# Tuning a minibinder against a Mesorhizobium peptidase A2 domain protein

The target is a peptidase A2 domain-containing protein from Mesorhizobium, and the sequence here may be just one of its domains. The binding site is an exposed β-strand with acidic loop residues nearby.

Target sequence: MEDPYKDNMIGPEGLGRSGRLVTPSDDEDLPVVAKSLFVGAAGDISFIPALNEDEDVITVADAPVGLIVPYQVRRVMDTGTTATVFTIES

Starting minibinder, 73 residues: SKKRRVVIFKFASESLEKVKETLKRVLKEEGYEYKIPIKVSNKAPKEVIDFLESFKEKNPQYDIKIIIYEDNS

The two are predicted to dock like this:
Amino acid sequence: MEDPYKDNMIGPEGLGRSGRLVTPSDDEDLPVVAKSLFVGAAGDISFIPALNEDEDVITVADAPVGLIVPYQVRRVMDTGTTATVFTIES
Amino acid sequence: SKKRRVVIFKFASESLEKVKETLKRVLKEEGYEYKIPIKVSNKAPKEVIDFLESFKEKNPQYDIKIIIYEDNS
Repeated sequence: MEDPYKDNMIGPEGLGRSGRLVTPSDDEDLPVVAKSLFVGAAGDISFIPALNEDEDVITVADAPVGLIVPYQVRRVMDTGTTATVFTIES
Repeated sequence: SKKRRVVIFKFASESLEKVKETLKRVLKEEGYEYKIPIKVSNKAPKEVIDFLESFKEKNPQYDIKIIIYEDNS
């Protein structure tokens, strides 16, 4: 299939071109910094933005299906995450 | 030096019992400086809004900001 966008640089405000199901981890960063996160099944989500220190965790309680997290994220914590989470990546 | 946590709550039509359960479940860890924006629909039950204001006053160790938003749904 032809992909007219494969050679484009798409910034953080553009649509994601890829994503993956997150396996939450308290001690490992995501393989790449995500442009944002997408909630596939409702629950709590705890995450570390790209520029936060490891101890500076943000939690959204009872995140609904379809929520897009407005941070670039380097880690999704296992502690405090019960939602099903996907990355939005370039 | 204390570690910080930001915990974001959003309440709309939840019952008071559900609101209390949610706060208890998420705010159980000690040793953190909590910054807690709580967004509440202007259509939320009055008892929930009253409870959240009281909860803020009774828990000065939490940096709680209550934000009442216009719910046009």

Every structure and every effect on binding described here is computed, and none is measured.

In the starting model, the binder's first strand pairs with the target strand: binder V6 and I8 form backbone hydrogen bonds along target V57, T59 and A61. From the binder's first helix, T22 hydrogen-bonds to target D62, and R25 forms salt bridges with target D44 and D62. Each trial mutates the best design so far, called the baseline, and is compared with it.

## The pairing strand and its surroundings

Trial 1 combines R4L, in the binder's first strand, with E29I, in the loop after its first helix, and is predicted to weaken binding. Both original residues only graze the target. L4 gains backbone hydrogen bonds to target E55 and V57, and I29 rests against target T79. However, binder R5 loses its hydrogen bond to the target E55 backbone, and binder I8 leaves target V60. These losses may outweigh the gains, and the baseline stays.

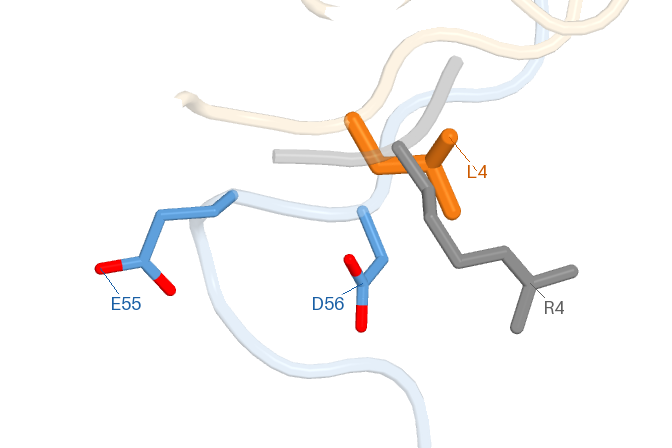
R4L near target E55 and D56, with the old side chain in gray, the new one in orange and target residues in blue. Each close-up shows one of several predicted models, with close polar atoms joined by dashes; the text counts only contacts that most of the models share.

Trial 2, R4Y with R25V, is predicted to be strongly deleterious. The variant has no reliable bound model, so its contacts cannot be read. Valine cannot reproduce the salt bridges from binder R25 to target D44 and D62, a plausible cause, though the tyrosine may contribute. Neither mutation is kept.

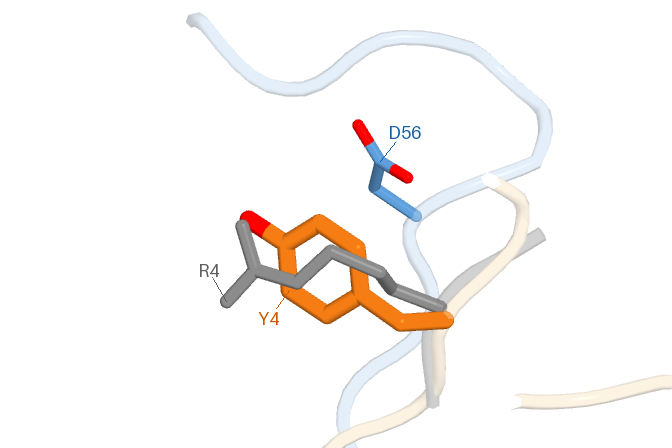
R4Y near target D56, with the variant superimposed on the baseline's pose.

In trial 3, V6W alone is predicted to weaken binding greatly. Binder V6 lies against target I58 while its backbone pairs with target V57 and T59. With tryptophan, the binder cannot be placed with confidence. The large ring probably does not fit where the strands must approach closely, and valine stays.

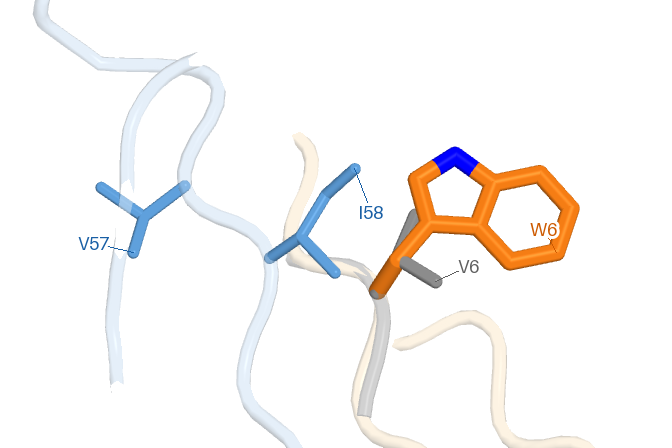
V6W beside target V57 and I58.

Trial 4 makes I8V and F9Y, farther along the same strand, and the predicted effect is strongly deleterious. In the baseline, these residues contact target V60 and A61, respectively, whereas the variant finds no convincing placement. Removing a methylene and adding a hydroxyl look conservative, and the responsibility cannot be divided between them. Both are dropped.

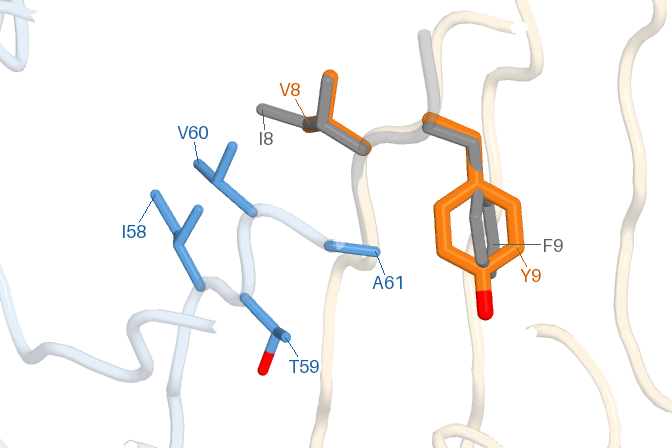
I8V and F9Y alongside target I58, T59, V60 and A61.

Trial 5, N42D in a binder loop, is predicted to be neutral. Neither residue holds a steady contact with the target, so the added charge presumably sits too far away to matter. Binder R5 loses its hydrogen bond to target E55 at no evident cost. The baseline is unchanged.

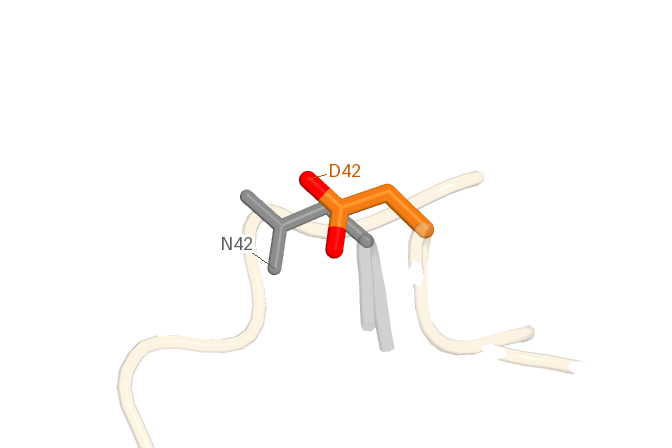
N42D, with no target residue close enough to draw.

Trial 6 pairs V6F with I8T and is predicted to weaken binding. Both positions retain their backbone hydrogen bonds and still meet target I58 and V60, respectively, so the contacts do not explain the decline. Crowding by phenylalanine would fit the tryptophan result, but that remains an inference. The pair is discarded.

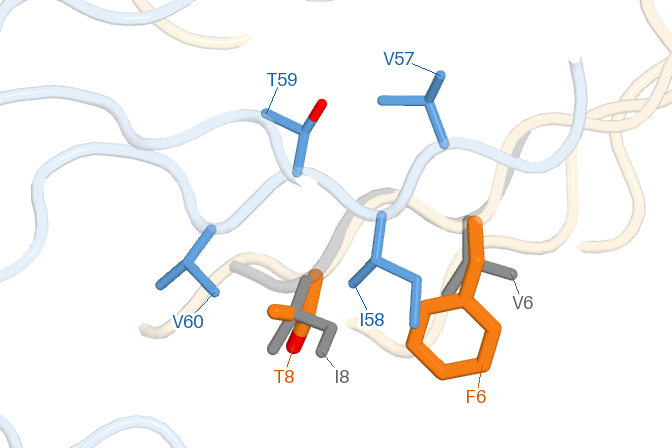
V6F and I8T alongside target V57, I58, T59 and V60.

For trial 7, V6I with T22E, the prediction is deleterious. Isoleucine preserves the contacts of valine. On the helix, E22 loses threonine's hydrogen bond to target D62, and binder R25 loses its salt bridge to that same aspartate. Repulsion between the carboxylates is a reasonable explanation, although T22E is not tested alone. The starting design remains the baseline.

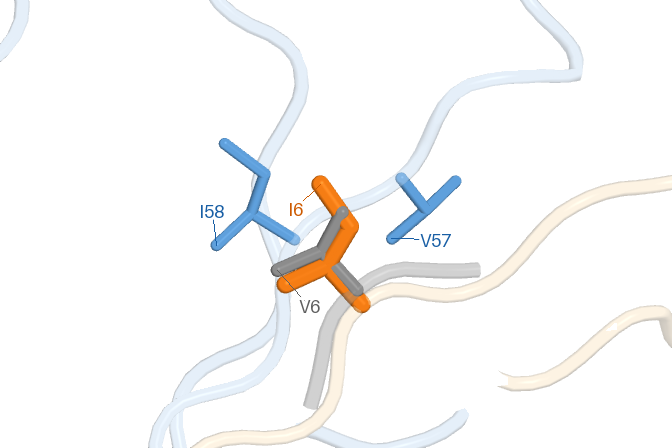
V6I beside target V57 and I58.

Trial 8 introduces V6T and E29P, which together are predicted to strengthen binding. Threonine, similar to valine in size and branching, keeps the backbone pairing and the contact with target I58. P29 gives up a marginal contact with target T79, and binder K3 leaves target E55. Meanwhile, binder R4 gains backbone hydrogen bonds to target E55 and V57. Longer strand pairing may help, though trial 1 shows that it is no guarantee. Both mutations enter the baseline.

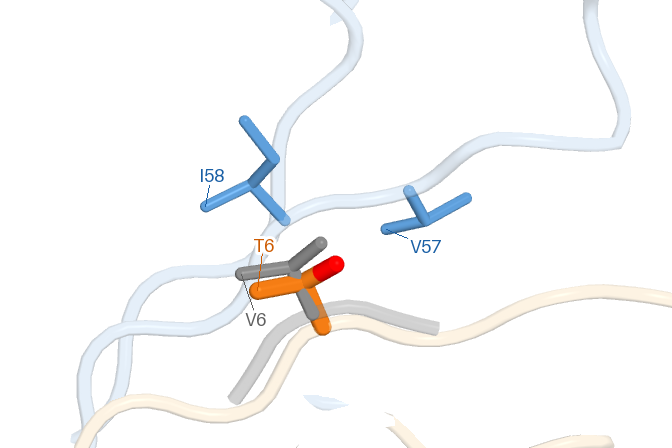
V6T beside target V57 and I58.

## Side chains along the strand and positions beyond it

In trial 9, R5N in the strand and S15P in a loop are predicted to be beneficial. Position 5 stays against target V57 but trades a hydrogen bond to the target E55 backbone for one to target T59. The short amide seems well suited to reaching across the paired strands. Position 15 has no steady target contact before or after. Binder K3 returns to target E55, while binder T6 and I8 lose their packing against target I58 and V60. Both mutations are carried forward.

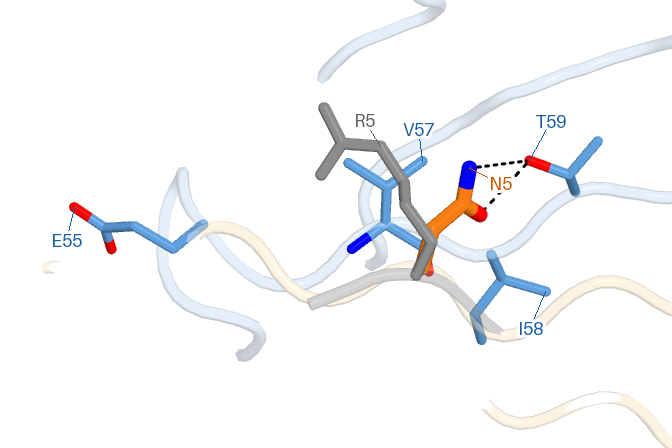
R5N near target E55, V57, I58 and T59.

Trial 10 applies the reversions N5R and T6V and is predicted to weaken binding. Packing against target I58 and V60 returns, and binder R4 settles against target D56, but position 5 exchanges its bond to target T59 for the earlier one to E55. The bond to T59 may be worth more than the added packing. The baseline keeps N5 and T6.

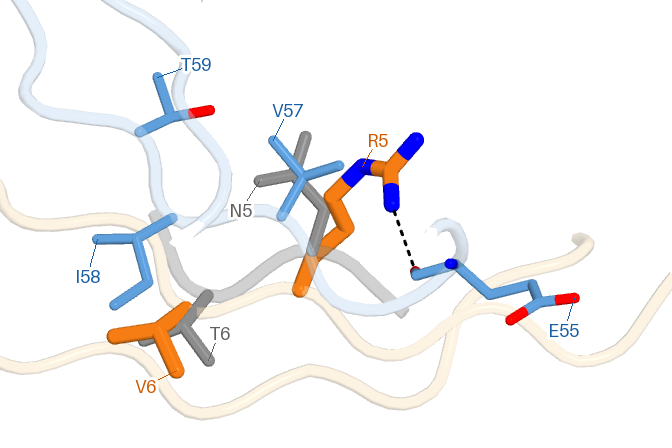
N5R and T6V near target E55, V57, I58 and T59.

Trial 11, K3L in the loop before the binder's first strand, is predicted to leave binding about the same. Leucine leans on target E55 just as lysine does, suggesting that this contact does not depend on positive charge. Lysine stays.

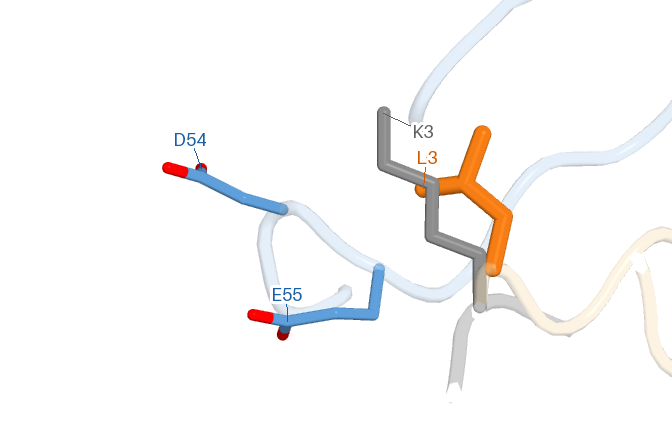
K3L near target D54 and E55.

Trial 12 combines P37N in the binder's second strand with D50E in its second helix, and is predicted to strengthen binding. Neither position touches the target consistently in either design, so the contacts offer no explanation. Replacing a strand proline restores a backbone NH and might steady the binder's fold, but neither mutation is isolated. Both join the baseline.

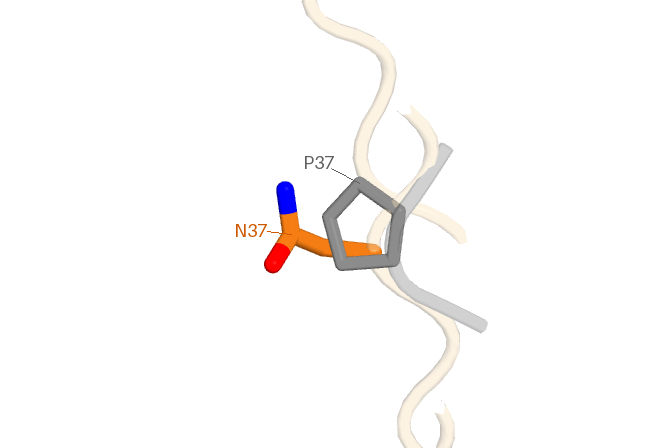
P37N, with no target residue close enough to draw.

In trial 13, N5V is predicted to be deleterious. Asparagine contacts target V57 and hydrogen-bonds to target T59, whereas valine only brushes them. Valine generally suits strands, but its side chain cannot form that bond. This single mutation supports a specific role for binder N5, which is retained.

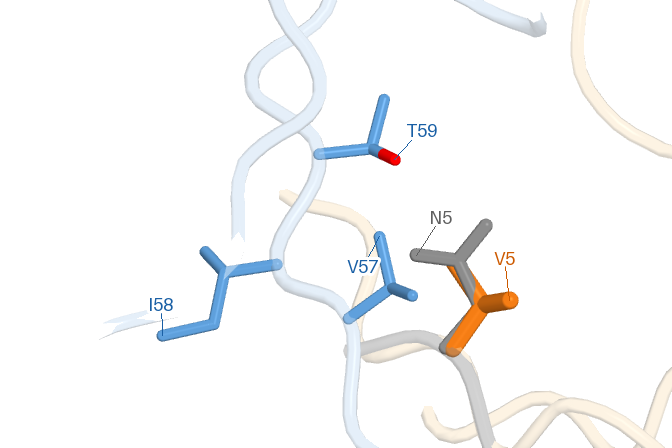
N5V beside target V57, I58 and T59.

Trial 14 makes F9V, and binding is predicted to strengthen. The smaller residue still lies against target A61, although binder V7 loses contact with target T59. The contacts alone do not account for the gain. Perhaps a compact, strand-favoring side chain is enough to cover an alanine. V9 becomes part of the baseline.

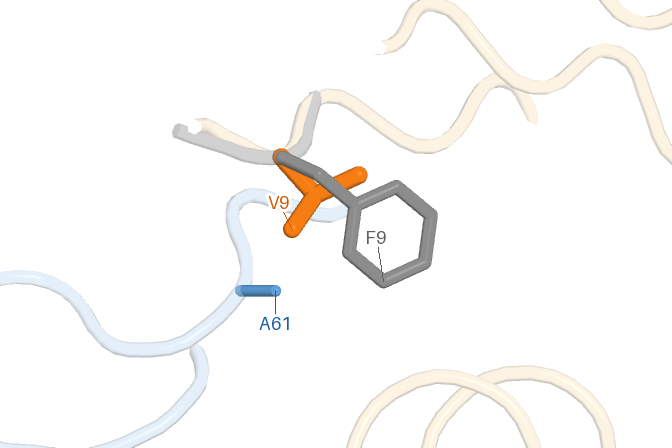
F9V beside target A61.

## The strand and helix around target A61 and D62

Trial 15, I8H, is predicted to be neutral. Histidine keeps the backbone hydrogen bonds to target T59 and A61. In this baseline, binder I8 has no steady packing against target V60, so the position seems to work mainly through its backbone. Isoleucine stays.

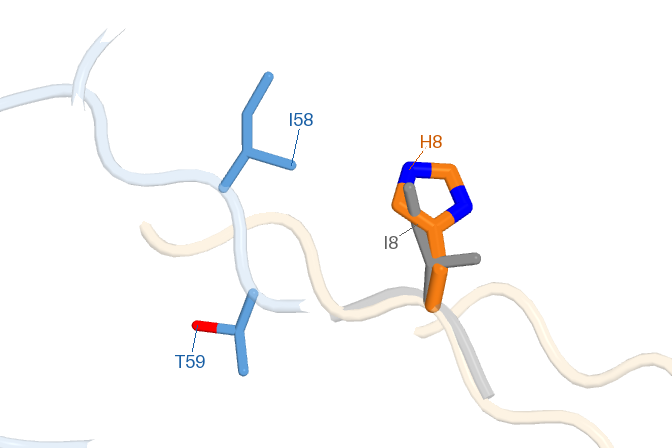
I8H beside target I58 and T59.

Trial 16 couples I8H with R25H and is predicted to weaken binding greatly. H8 again preserves the strand pairing, but H25 loses the salt bridges to target D44 and D62. Because I8H alone is predicted to be neutral, the evidence points to R25H. Histidine is shorter than arginine and mostly uncharged, and so is probably unable to span the aspartates. The variant is set aside.

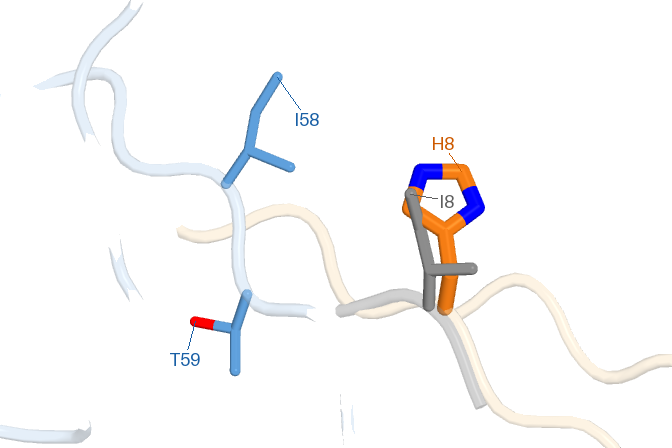
I8H in the trial 16 variant, beside target I58 and T59.

Trial 17, T22K with P29G, is predicted to be strongly deleterious. In the current baseline, binder T22 only skims target A61 and D62, and binder P29 has come to rest on target T79. K22 gains a salt bridge to target D62, and binder I8 regains target V60. However, G29 loses target T79, and binder Y32 leaves target V57. Glycine may loosen the loop, or lysine may compete with binder R25 for the aspartate. Neither mutation is adopted.

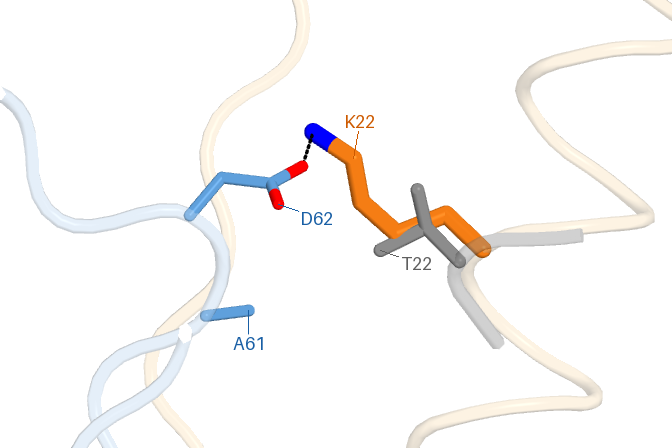
T22K near target A61 and D62.

## The whole interface

The best design is the baseline from trial 14, carrying R5N, V6T, F9V, S15P, E29P, P37N and D50E. It is predicted to bind far better than the starting design, and its interface is modelled with confidence.

Final sequence: SKKRNTVIVKFASEPLEKVKETLKRVLKPEGYEYKINIKVSNKAPKEVIEFLESFKEKNPQYDIKIIIYEDNS

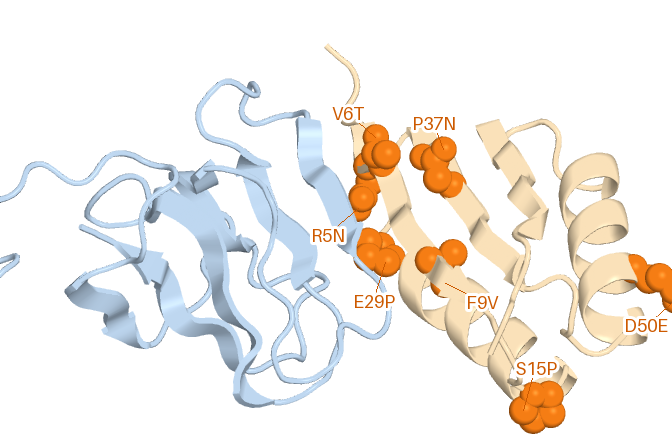
The final complex, with the target in pale blue, the binder in pale orange and side chains that differ from the start as orange spheres.

The predictions favor a binder strand whose positions 4, 6 and 8 pair through their backbones with the target from E55 to A61. Along that strand, they favor asparagine at 5 to reach target T59, a small branched residue such as threonine at 6, and valine at 9 against target A61. Binder R4 adds a salt bridge to target D56. There is some freedom at binder positions 3 and 8, which tolerate leucine and histidine, respectively.

Beside the strand, the predictions favor arginine at binder position 25, bridging target D44 and D62, and a loop that sets binder P29 and Y32 against target T79 and V57. They argue against bulk at binder position 6 and against replacing binder N5 or R25. Less certainly, since these mutations come in pairs, they also disfavor a charged residue at 22 and glycine at 29.